# A minibinder for a Salipaludibacillus FHA domain-containing protein

This site on an FHA domain-containing protein from Salipaludibacillus posed a problem of mixed chemistry. Aromatic and aliphatic side chains lay beside arginines and lysines, so a binder had to cover nonpolar surface while accommodating positive charge.

Target sequence: MGLDMYLIKKDLVEPDQISNEHVVLYWRKANQIHHWFVTNIQEGVDECGMFEVTFQDLTKLYHCCRSVLRQNERAPYLLPTKEGFFFGSTEYDQYFFYEIKRTKVELRNLLATFDFNKEKLYYTSWW

Starting 76-residue minibinder: MSEKEERSEEFLKEALRIFKKGIDAVNDIEKAKKYLSELSEIFKKAIESGLDDVAAQVAGQMVFIILDVLEELEQQ

All structures and outcomes here are computational predictions, and no effect on binding has been measured experimentally.

## Helix 1 and its partners

The first mutant was E9D/L16R/F19I. Binder Glu9 had formed a salt bridge with target Lys118, Leu16 had touched target Ala112, and Phe19 had covered target Phe55, Leu111 and Ala112. It ranked lower than the start, which remained the working design. No reliable pose emerged to explain why.

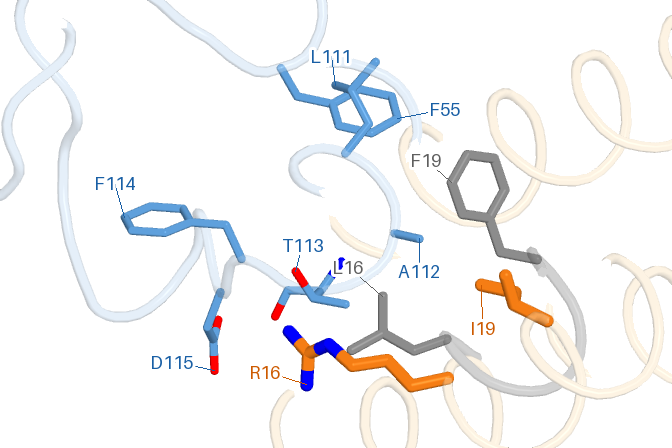
L16R/F19I near target Phe55, Leu111 and Ala112, with old side chains gray, new ones orange and target residues blue. In every panel, a dashed line is a polar contact in that particular model; a bond that most other predictions lack is treated as absent in the text.

F19V/D24E/E72A replaced the same ring and two acids, Asp24 and Glu72, which had paired with target Arg108 and Arg66/Arg70 respectively. The modelled interaction got stronger, and this became the working design. Val19 touched only target Ala112, and neither Glu24 nor Ala72 held a steady contact. The binder shifted, bringing Gln57 onto target Phe55 and Phe64 onto target Arg108, while Gln61 hydrogen-bonded to the backbone of target Leu111. This reseating may have outweighed the lost salt bridges.

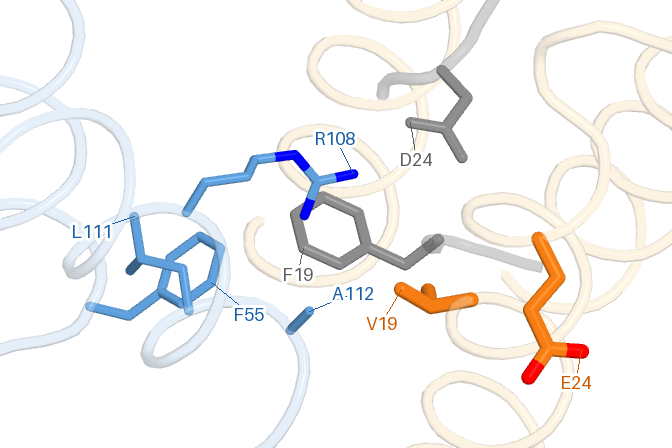
F19V/D24E with target Phe55, Arg108, Leu111 and Ala112.

## Helix 3 and the target's helices

In L12R/S40D/L67T, Leu12 had rested on target Asn117 and Leu67 on target Arg66, while Ser40 had no regular partner. The mutant ranked far lower and could not be placed reliably. Exchanging two leucines for polar residues plausibly cost packing.

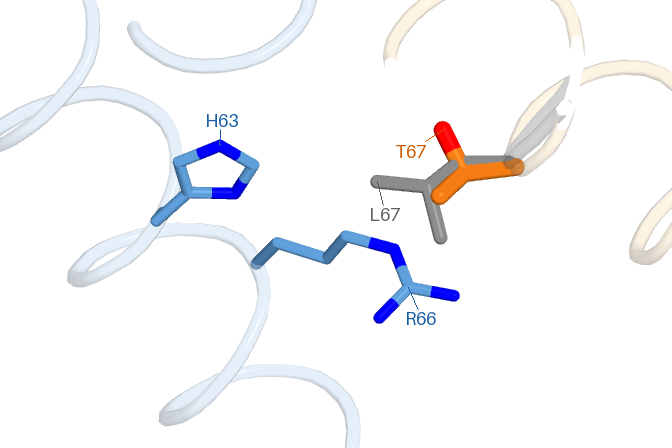
L67T overlaid on the earlier pose, beside target His63 and Arg66.

E9Q/Q57M/F64E altered Glu9, which lay against target Lys118; Gln57, which touched target Phe55 and hydrogen-bonded to target Asn117; and Phe64, which spanned target Phe55, Thr59, Tyr62, His63, Arg108 and Leu111. The predicted effect was strongly negative, with no dependable pose. Burying a carboxylate among largely nonpolar neighbours was one likely penalty.

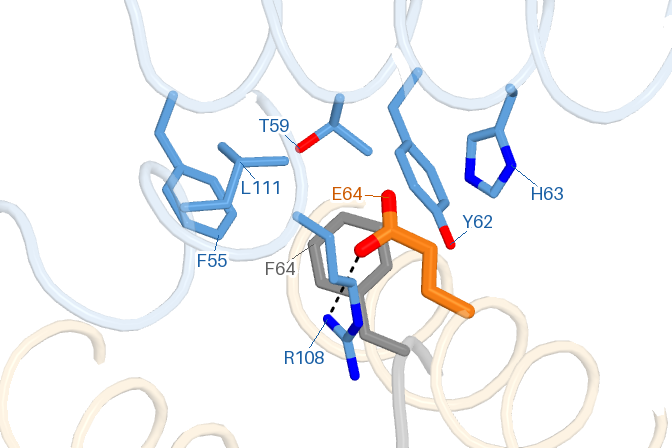
F64E among target Phe55, Tyr62, Arg108 and Leu111.

Q57V/F64Y/E74S changed Gln57 and Phe64 again, along with Glu74, the salt-bridge partner of target Arg70. It underperformed badly in silico, and its placement was uncertain. The added hydroxyl, the lost amide and the lost charge could each have contributed.

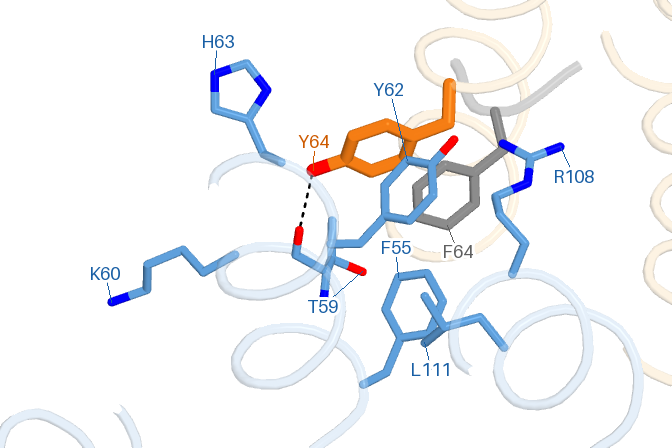
F64Y with target Phe55, Thr59, Tyr62 and Leu111.

D68N/E71S neutralized Asp68, which had paired with target Arg108, and Glu71, which had bridged target Arg66 and Lys104. The modelled interaction became much weaker. Although no clear pose resulted, the loss suggested that at least one acid was important opposite this basic patch.

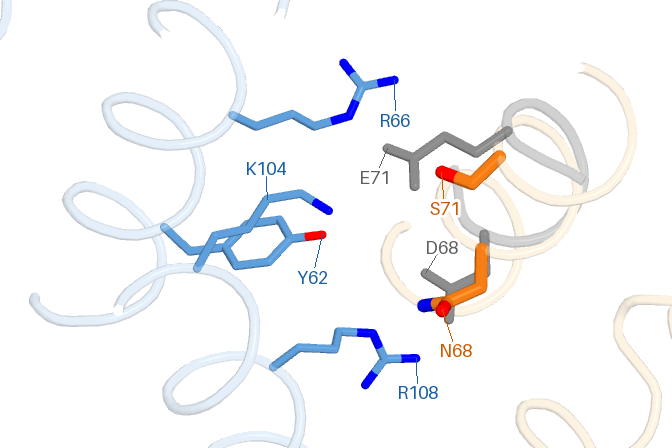
D68N/E71S on the earlier pose, facing target Arg66, Lys104 and Arg108.

Q57Y/L67A/D68L replaced binder Gln57, the partner of target Phe55 and Asn117; Leu67, which sat on target Arg66; and Asp68, paired with target Arg108. It ranked far lower, without a trustworthy pose. Losing the Asp68 charge was again a possible cause.

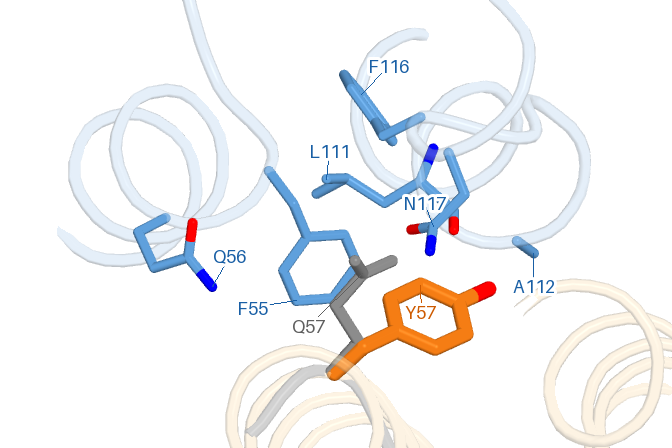
Q57Y superimposed on the earlier pose, near target Phe55 and Asn117.

L16A/L67S/D68L changed the same Leu67 and Asp68, plus Leu16, which only grazed target residues 111–114. A large negative effect was predicted, and the binding geometry was unresolved. Every mutant lacking Asp68 had now fared poorly, though none isolated it.

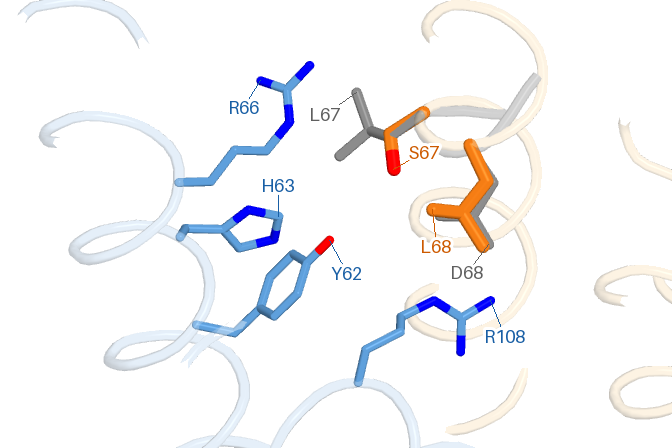
L67S/D68L laid onto the earlier pose, with target Arg66 and Arg108.

E9W/L16P/L67I replaced Glu9 at target Lys118, the lightly engaged Leu16, and Leu67 at target Arg66. This mutant ranked far below the working design and gave no credible pose. Proline may have disrupted helix 1, so the conservative isoleucine could not be judged separately.

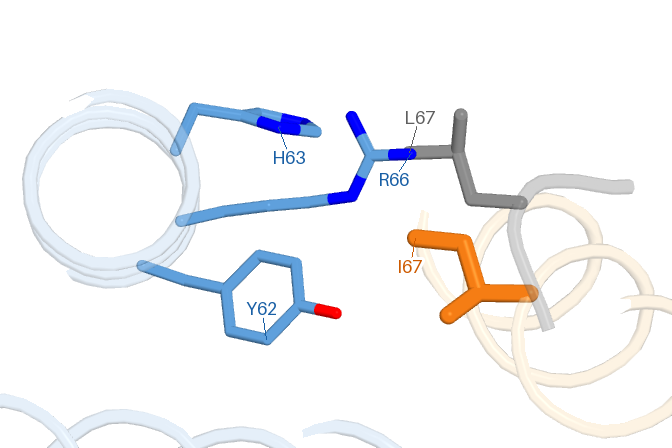
L67I beside target Tyr62, His63 and Arg66.

## The patch around target Leu111

F64L alone exchanged the binder ring that had stretched from target Phe55 and His63 to Arg108 and Leu111. The modelled interaction got much stronger, and the mutation was carried forward. Leu64 packed against just Tyr62, Arg108 and Leu111 of the target, while binder Asp68 gained packing against Arg108. A compact aliphatic group probably fitted better and let the nearby salt bridge settle, despite touching fewer residues.

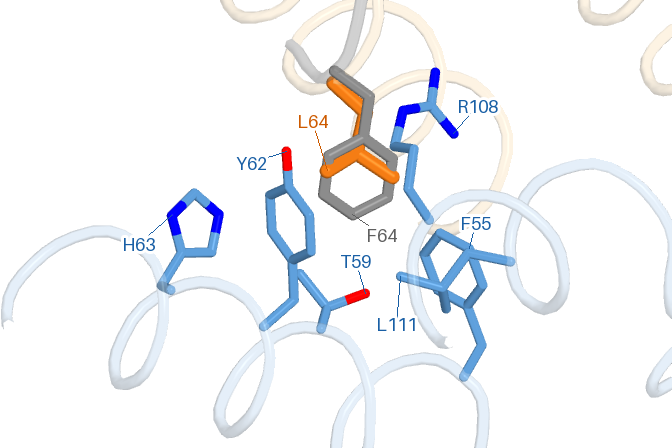
F64L amid target Phe55, Tyr62, Arg108 and Leu111.

L16E/V19A/L64R replaced that new leucine, together with Leu16, now against target Asp115, and Val19, against target Ala112. It underperformed severely in silico. No pose was convincing, but repulsion was plausible, since Arg64 would face target Arg108 and Glu16 would face target Asp115.

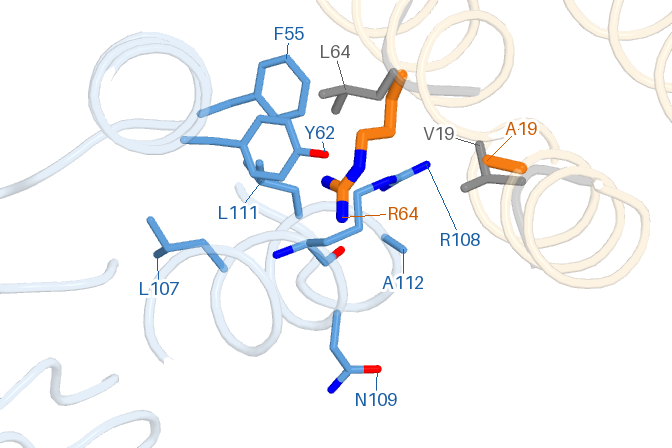
V19A/L64R on the earlier pose, with target Tyr62, Arg108, Leu111 and Ala112.

## The target loop and the interface edges

In E9M/L16Y/V54S, Leu16 had contacted target Asp115, while Glu9 had brushed target Asn117 and Lys118, and Val54 only Asn117. The predicted effect was sharply negative, leaving the pose undetermined. These modest contacts did not explain so large a loss.

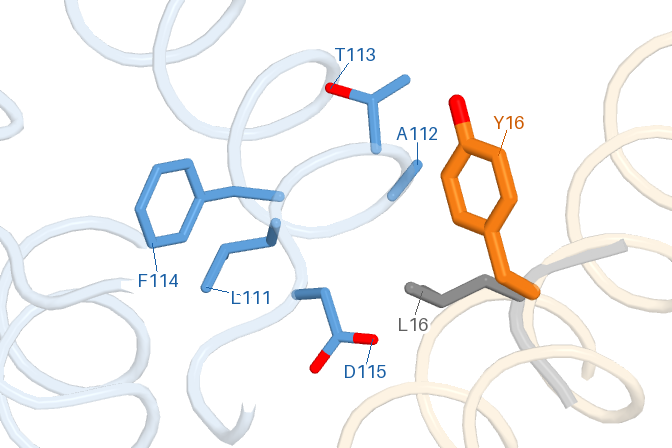
L16Y overlaid on the earlier pose, along target Leu111 to Asp115.

V54F enlarged the valine that had skimmed target Asn117. The mutant ranked lower. Phe54 still hardly reached Asn117, while binder Leu16 lost its packing on target Asp115 and binder Gln57 its hydrogen bond to Asn117. The extra bulk may have disturbed the fit along the loop.

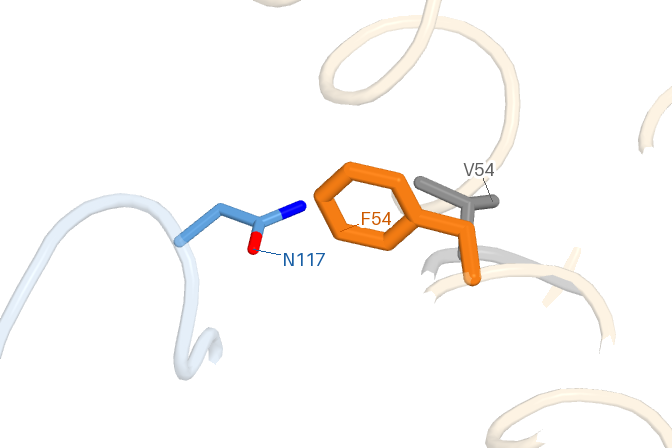
V54F next to target Asn117.

L12A/L16F shrank the leucine on target Asn117 and enlarged the one on target Asp115. The modelled interaction weakened. Ala12 made only glancing contact, Phe16 spread over target residues 112–115, and binder Asp68 lost its packing on target Arg108. Wider coverage of the loop apparently did not offset those losses.

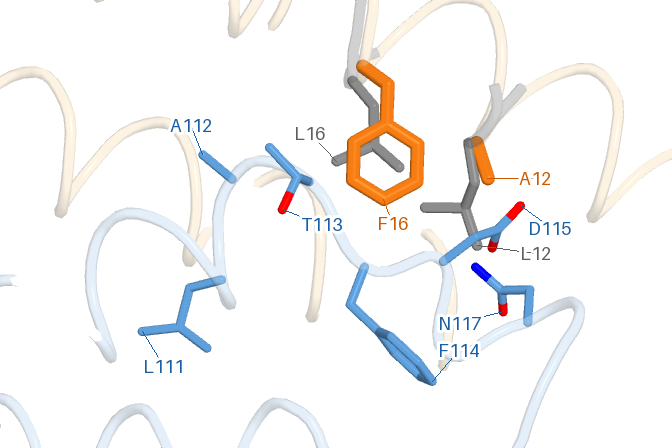
L12A/L16F with target Ala112, Phe114, Asp115 and Asn117.

E9D/Q61H changed Glu9, at the fringe of target Asn117 and Lys118, and binder Gln61, which had touched target Phe55 and hydrogen-bonded to the backbone of target Leu111. It outperformed the working design in silico and replaced it. Asp9 grazed Asn117, and His61 kept the Phe55 contact without the hydrogen bond. Ring-against-ring packing may have helped, though neither mutation was tested alone.

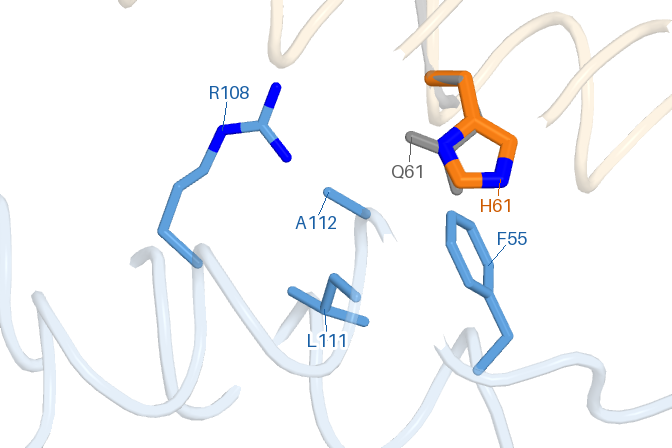
Q61H near target Phe55 and Leu111.

L12I/I65L/E74D altered Leu12, then resting on target Asp115 and Asn117; Ile65, just reaching target Arg108; and Glu74, paired with target Arg70. The predicted effect was positive, and all three were kept. Ile12 packed against Asn117, Leu65 remained marginal, and Asp74 retained the salt bridge. The contacts offered no clear reason for the gain.

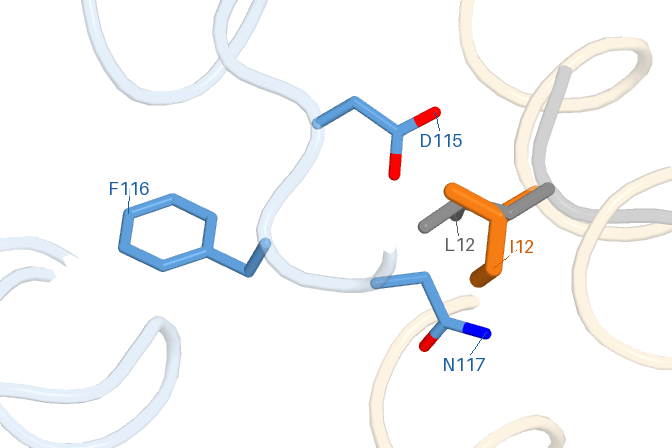
L12I beside target Asp115, Phe116 and Asn117.

## The whole interface

The best design carried E9D/L12I/F19V/D24E/Q61H/F64L/I65L/E72A/E74D. It ranked far higher than the start and had a confidently predicted interface.

Final sequence: MSEKEERSDEFIKEALRIVKKGIEAVNDIEKAKKYLSELSEIFKKAIESGLDDVAAQVAGHMVLLILDVLEALDQQ

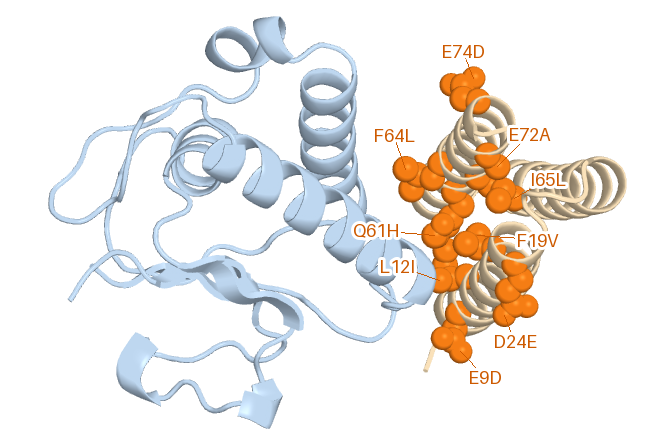
The final complex, with the target pale blue, the binder pale orange and side chains that differ from the start as orange spheres.

The predictions favored a compact nonpolar centre flanked by acids. The clearest evidence was for leucine at binder position 64, against target Tyr62, Arg108 and Leu111. Nearby, the best design placed Val19 on target Ala112, Ile23 on target Arg108, Leu67 on target Arg66, and Gln57 and His61 on target Phe55. Its acids Asp68, Glu71 and Asp74 met target Arg108, Arg66/Lys104 and Arg70 respectively. Along the target loop, the favored arrangement was medium aliphatic residues at binder positions 12 and 16, with Asp9 reaching target Lys118.

The predictions disfavored neutralizing binder positions 68 and 71 together, and placing phenylalanine at 54. On the less direct evidence of combined mutations, they also argued against a charge or tyrosine at 64, small or polar residues at 67, and replacing Leu16.